# Nanobody substitutions at a surface of the protease Prp

The site examined on the ribosomal processing cysteine protease Prp from Acetoanaerobium posed a mixed chemical problem. Leucine and isoleucine side chains lay close to acidic residues and accessible backbone, across a helix, a loop and a strand. A binder covering such a surface has to shield the nonpolar groups while compensating the polar ones for the water they lose.

The target sequence was: MVKIVLKFKKNDINGVEISGHANSSEYGQDIVCASISGITQTILLGLIDILDGNIEYKIESGYLYFKLPDDLEPSMLEKVQVLTNTLRLGLDNIKENYSDYIYIRKEEV

The starting nanobody was: QVQLVESGGALVQPGGSLRLSCAASGFISDKSVVRWYRQAPGKEREWVAGILVVFDSTSYEDSVEGRFTISRDDARNTVYLQMNSLKPEDTAVYYCTKRDGQVQGKPGPKYWGQGTQVTVSS

Modelled complex:
Amino acid sequence: MVKIVLKFKKNDINGVEISGHANSSEYGQDIVCASISGITQTILLGLIDILDGNIEYKIESGYLYFKLPDDLEPSMLEKVQVLTNTLRLGLDNIKENYSDYIYIRKEEV
Amino acid sequence: QVQLVESGGALVQPGGSLRLSCAASGFISDKSVVRWYRQAPGKEREWVAGILVVFDSTSYEDSVEGRFTISRDDARNTVYLQMNSLKPEDTAVYYCTKRDGQVQGKPGPKYWGQGTQVTVSS
């Protein structure tokens, strides 16, 4: 079971926390973990790049976390929202196809 | 406190090559973001190239892609910018910057070097 917490500030993702491990003996679990990891790390790469490293994050085996800085300028917030909305859409799409392996919770911060 | 020292700037003819160095007094960690910027006379400073060390991901501004290559030498705590096929419009002061991703659980400050002058002129 992969657990995903999407943290919102109003209608915008402000942070993400992902935890859980693939069971390598289960076909669907392995594909789901690889898909989530690939999408999430790609988005985090983009966020680090456009924010010039000004982002809190942690990457470990079976754990990924990031939190956007407060008080982003409107033009930067727009760019960030493109990336975070893409992440949300990708994670929702994986859940629609593999709901037994994924739990997504949404929190207001 | 991190100190950054750029070197390798020189006067060179069009079509020539230079290698810039950015030596860091501190450790270049797997969470470092290192970038090169340049500022030509009378123009705003512009981004040229960068590396996200955690992903070993390099990126380049369109006008330099294919001509410039960013690389790192962890043993020397140094990032390089190899500049080939130099053009007069590459004339500028080149600066390197570094930000570590996490210092005490938060993004670290951004540090700038003093700059090194590159002049491309026949």

All structures and outcomes here came from computed predictions of the interface, not from measurements. Each mutant was made from, and compared with, the best design so far. Substitutions always refer to the binder.

(1) Q102W, in CDR3, left predicted affinity about the same and was not kept. The glutamine had hydrogen bonded to the backbone of target I55 and Y57 and rested against E56. Tryptophan lay against target I55 and E56 without those bonds, and binder P107 lost contact with target N54. The broad ring may have offset the missing polar interactions.

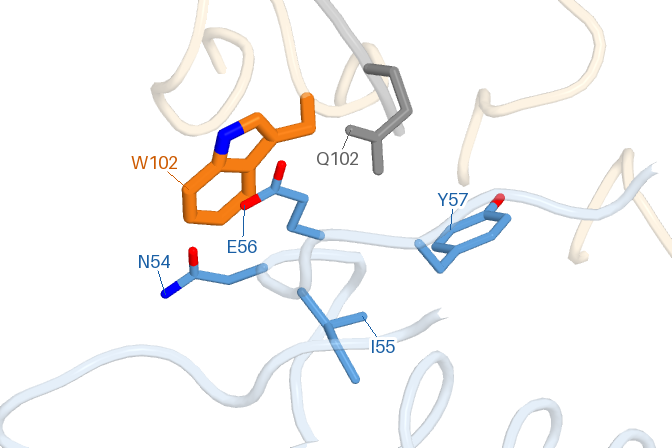
Q102W is shown with the old side chain in gray, the new one in orange, and target N54, I55, E56 and Y57 in blue. Only one of the repeated predictions is pictured each time, with dashes for its possible hydrogen bonds; the discussion ignores those that don't recur across predictions.

(2) R35G, in CDR1, was predicted to weaken binding greatly. The arginine had formed salt bridges with target D49 and D52 and a hydrogen bond to the D49 backbone. Glycine has no side chain to offer these acids, and the mutant could not be placed reliably on the target, suggesting that the arginine served as an anchor.

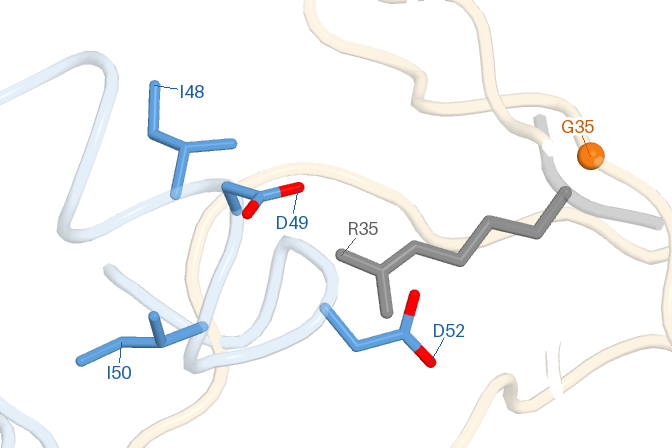
R35G is laid onto the earlier design's pose, beside target I48, D49, I50 and D52.

(3) With S57Y, in CDR2, predicted affinity rose. Serine had only grazed L45 on the target helix, whereas tyrosine settled against it. The aromatic ring probably covered nonpolar surface that the small polar residue could not reach. The substitution was carried forward.

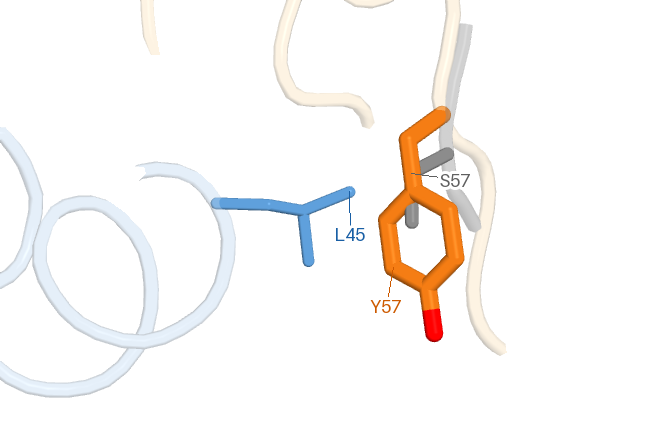
S57Y is shown with target L45.

(4) Q102R made no appreciable difference to predicted binding and was set aside. In the best design so far, the glutamine now hydrogen bonded to target N54 and lay along N54, I55 and E56. Arginine preserved this arrangement and also reached target P69, an addition that apparently counted for little.

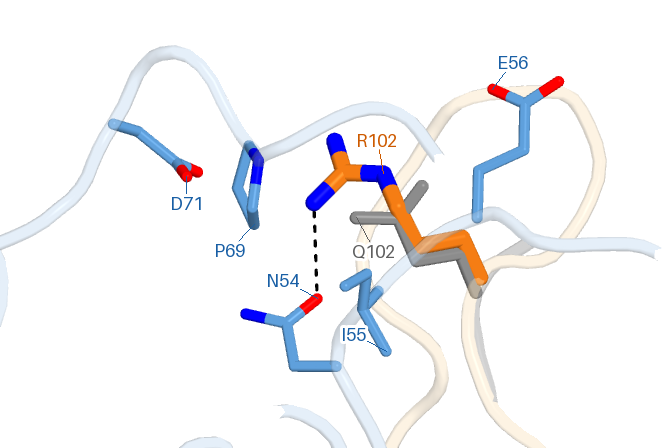
Q102R is shown with target N54, I55, E56, P69 and D71.

(5) R99L, in CDR3, gave a far poorer predicted binder. Arginine had engaged target D52 through both a salt bridge and a hydrogen bond to its backbone. Leucine remained in contact but could form neither, and probably left the carboxylate partly covered without a polar partner in its place.

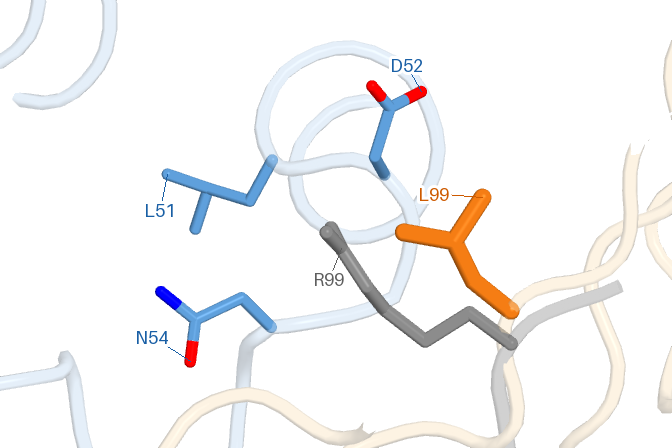
R99L is shown with target L51, D52 and N54.

(6) K110H, also in CDR3, was computed to be roughly neutral, and lysine was retained. Its salt bridge with target D52 gave way to a marginal histidine contact. The bridge may have been dispensable because binder R35 and R99 already paired with that aspartate.

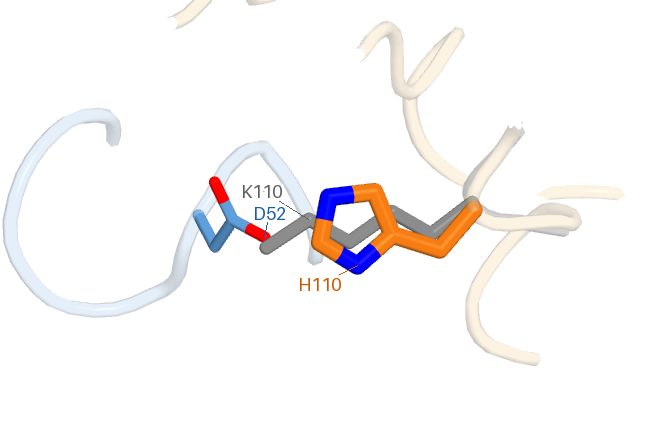
K110H is shown with target D52.

(7) Predicted affinity fell sharply with R35P. As with glycine, the modelled complex had no dependable arrangement. Proline cannot form salt bridges with target D49 and D52, and it may also have strained the binder's backbone. The loss of arginine, common to both mutants, was the simplest explanation.

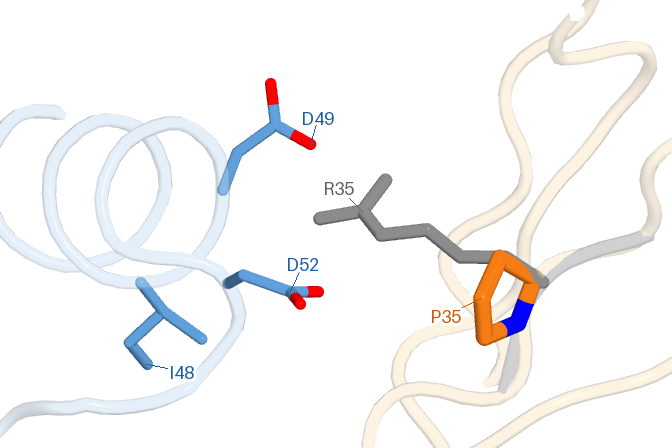
R35P is laid onto the earlier design's pose, beside target I48, D49 and D52.

(8) V33T, in CDR1, was computed to be strongly unfavorable. Valine and threonine both made only faint contact with target I48, D52 and G53, so the contacts did not explain the result. The two have similar shapes, and one possibility is that the hydroxyl was poorly accommodated where a methyl group had been.

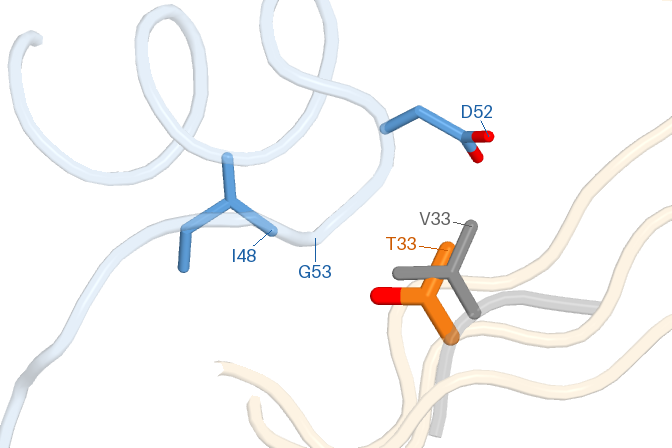
V33T is shown with target I48, D52 and G53.

(9) L52I in CDR2 and Q102R in CDR3 were together predicted to strengthen binding, and both were carried forward. Isoleucine kept the leucine's contacts with target L45, I48 and D49. Arginine retained the glutamine's interactions and added contact with target P69, a salt bridge with D71 and a backbone-to-backbone hydrogen bond with I55. The backbone of binder G105 also bonded to target E56, while binder P107 lost contact with target N54. Since Q102R alone had been neutral, the gain could have come from L52I or from the combination.

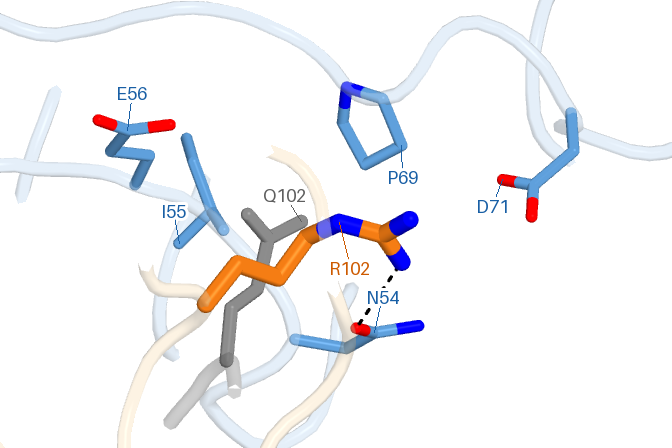
Q102R is shown in the double mutant, with target N54, I55, E56, P69 and D71.

(10) The pair I52Y and R102E produced a much poorer predicted binder. Tyrosine kept the helix contacts and added a hydrogen bond to target D49. Glutamate lost the arginine's hydrogen bonds and its salt bridge with target D71, and brought a negative charge close to target E56. Among other shifts, binder R99 lost its salt bridge with target D52. Charge repulsion was a plausible contributor, but its effect could not be separated from that of the bulkier tyrosine.

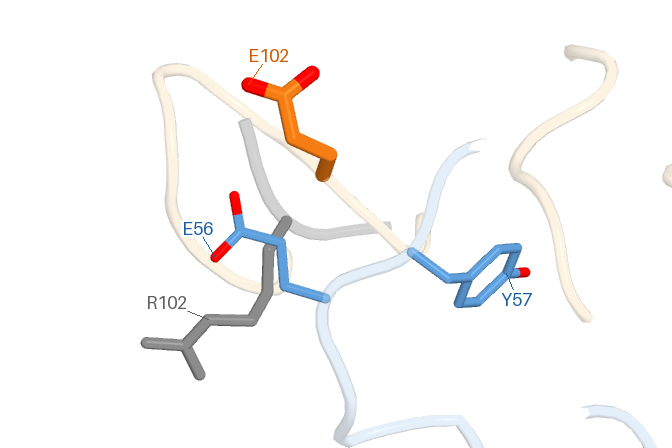
R102E is shown near target E56 and Y57, with the old binder laid onto the new pose.

(11) I52F alone lowered predicted affinity steeply. Phenylalanine still met target L45, I48 and D49, but neighboring contacts disappeared: binder V33 with target G53, binder F55 with target I48, and the close packing of binder R35 against target D52. The ring seemed too large for this position, which may also have been true of tyrosine.

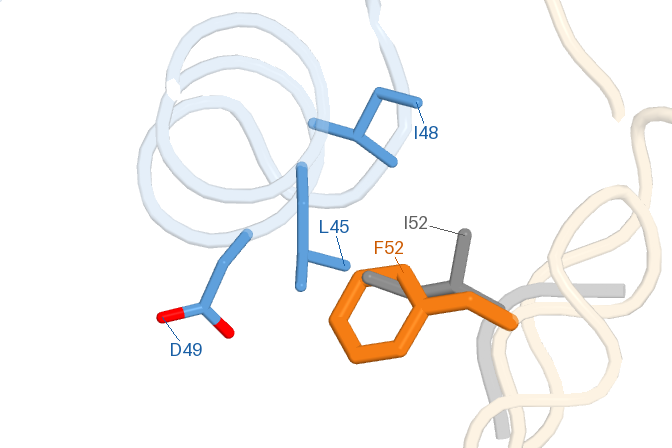
I52F is shown with target L45, I48 and D49.

(12) Y57L was predicted to weaken binding. Leucine still contacted target L45, while binder K31 exchanged a hydrogen bond to the backbone of target Y57 for simple packing against that residue. Taken with the serine result, this suggested that a broad aromatic face suited binder position 57 better than a smaller side chain, even a nonpolar one.

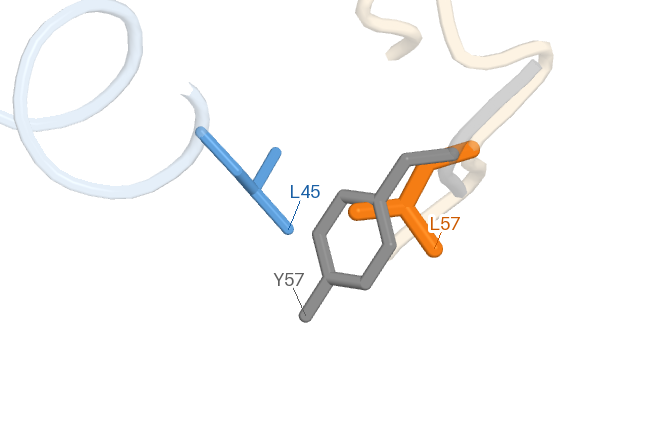
Y57L is shown with target L45.

(13) G101A, in CDR3, was computed to be favorable and was carried forward. Glycine had lain at the fringe of target G53 and I55, whereas alanine made contact with target Y57, as did binder K31. Binder R99 lost its hydrogen bond and salt bridge to target D52 in this model. The added packing, perhaps with a stiffer loop, apparently outweighed that loss.

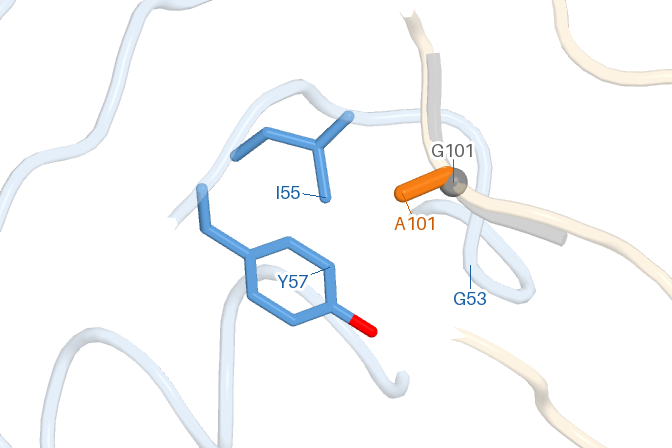
G101A is shown with target G53, I55 and Y57.

(14) With A101W, predicted affinity fell. Tryptophan spread over target E56 and Y57 and hydrogen bonded to the backbone of the latter, and other contacts formed nearby. However, binder K31 lost its packing and a hydrogen bond with target Y57, and binder R102 lost its hydrogen bond to target N54. The large ring may have made its contacts at the expense of better ones.

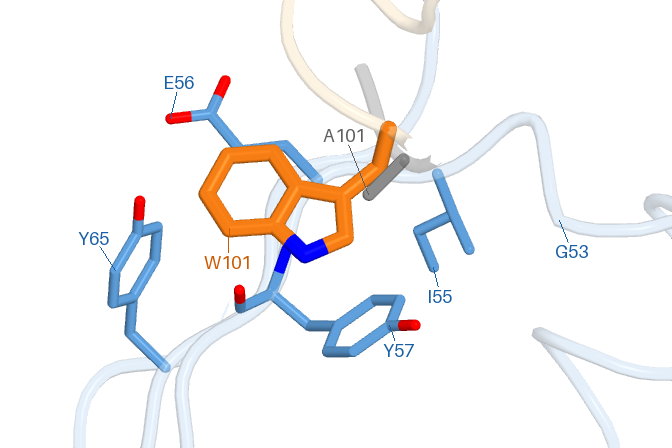
A101W is shown with target G53, I55, E56, Y57 and Y65.

(15) V54M, in CDR2, gave an essentially equivalent predicted binder and was not adopted. Both side chains rested against target Y57 and I59, although the backbone of binder K31 lost a hydrogen bond to target Y57. This patch of strand appeared to accept either a branched or a flexible nonpolar partner.

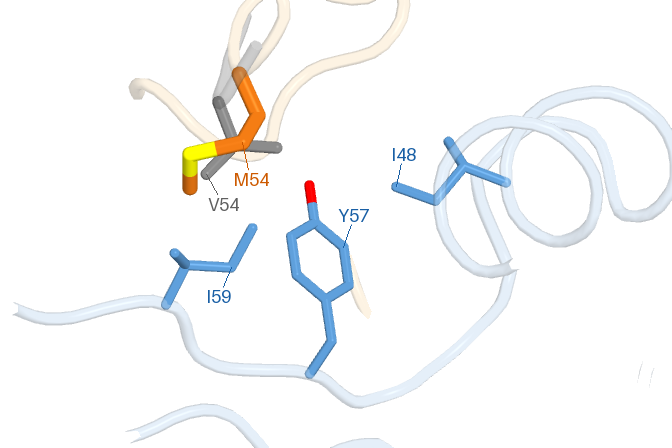
V54M is shown with target I48, Y57 and I59.

(16) S32D, in CDR1, was computed to be unfavorable. Neither residue did more than brush target Y57, and binder R99 regained its hydrogen bond to the backbone of target D52, so the contacts offered no clear cause. An added negative charge may have been costly in a binder facing an acidic site.

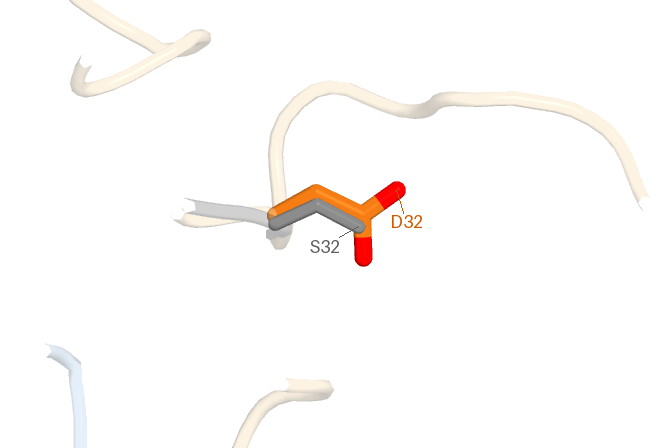
S32D is shown with no target residue close enough to be drawn.

(17) V103G and P107H, made together in CDR3, were predicted to weaken binding. Position 103 stayed at the margin of target E56. Histidine moved into closer contact with target N54 than proline had, while binder R102 lost its hydrogen bond and packing there. Competition for target N54 or a more flexible loop could have been responsible, but neither substitution was tested alone.

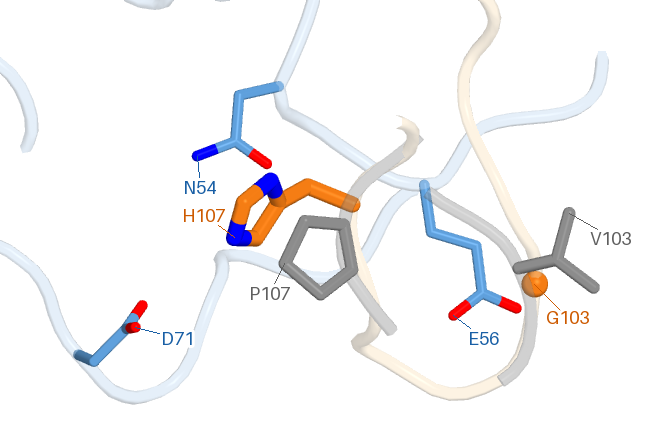
V103G and P107H are shown with target N54, E56 and D71.

(18) G108S, in CDR3, yielded a better predicted binder and was kept. Glycine had scarcely reached target N54, whereas serine hydrogen bonded to it through its own backbone. Binder R99 recovered its hydrogen bond and salt bridge with target D52, and binder K110 packed against the same aspartate, although binder K31 lost packing with target Y57. Because the new bond came from the backbone, serine probably acted by favoring a suitable loop shape.

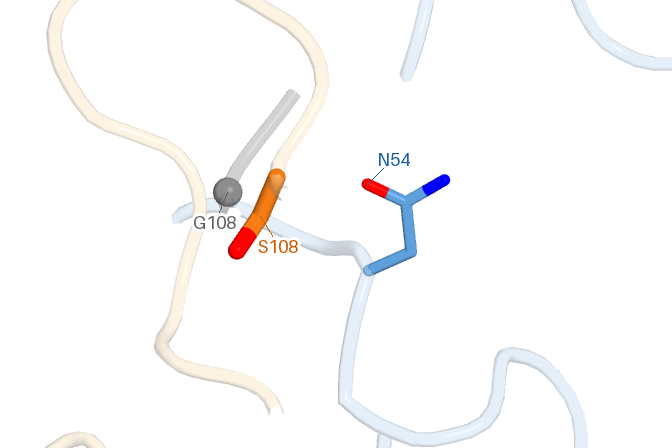
G108S is shown with target N54.

(19) S108Q left predicted affinity little changed, so serine remained. Glutamine made no persistent contact with the target, and binder K110 lost its packing against target D52. This suggested that the bond to target N54 was not essential, and that replacing the flexible glycine may have mattered more.

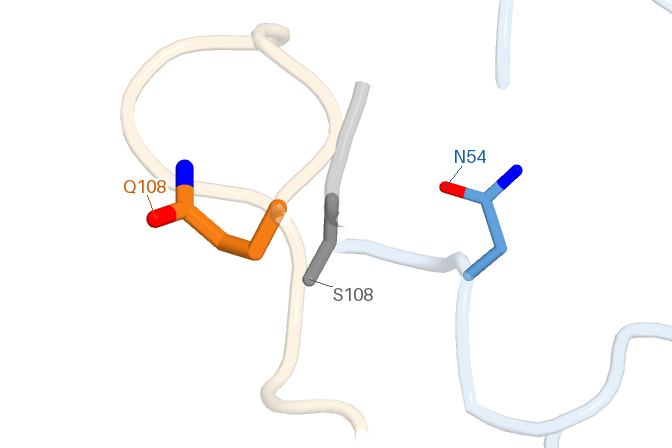
S108Q is shown with target N54.

The best design overall was mutant 18, which carried L52I, S57Y, G101A, Q102R and G108S. It was a far better predicted binder than the starting nanobody, and its interface was modelled with confidence.

Its sequence was: QVQLVESGGALVQPGGSLRLSCAASGFISDKSVVRWYRQAPGKEREWVAGIIVVFDYTSYEDSVEGRFTISRDDARNTVYLQMNSLKPEDTAVYYCTKRDARVQGKPSPKYWGQGTQVTVSS

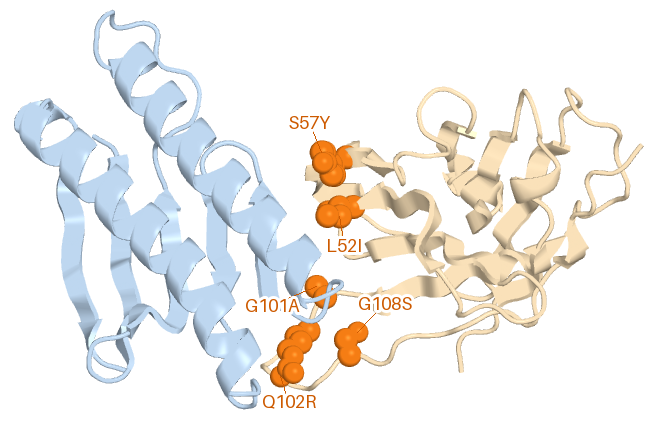
The whole final complex is shown with the target in pale blue, the binder in pale orange, and side chains that differ from the start as orange spheres.

Taken together, the predictions favored positive charge facing the target's acids. Binder R35, paired with target D49 and D52, and binder R99, paired with target D52, were both very costly to replace, whereas binder K110 tolerated histidine. Binder R102 reached target D71, although it was part of a gain only alongside L52I.

On the nonpolar surface, the predictions favored side chains matched in size to their positions. Binder I52 and F55 covered the helix around target L45 and I48, though F55 was never varied, and tyrosine was the preferred residue at binder position 57. Against the target strand, valine or methionine served at binder position 54, and alanine did better than glycine or tryptophan at 101. Serine or glutamine suited binder position 108.

The predictions argued against aromatic bulk at binder position 52, a polar replacement for binder V33, and an acid at binder position 32 or, less certainly, 102. They favored keeping the arginine anchors and adding nonpolar contact only where it did not crowd neighboring residues.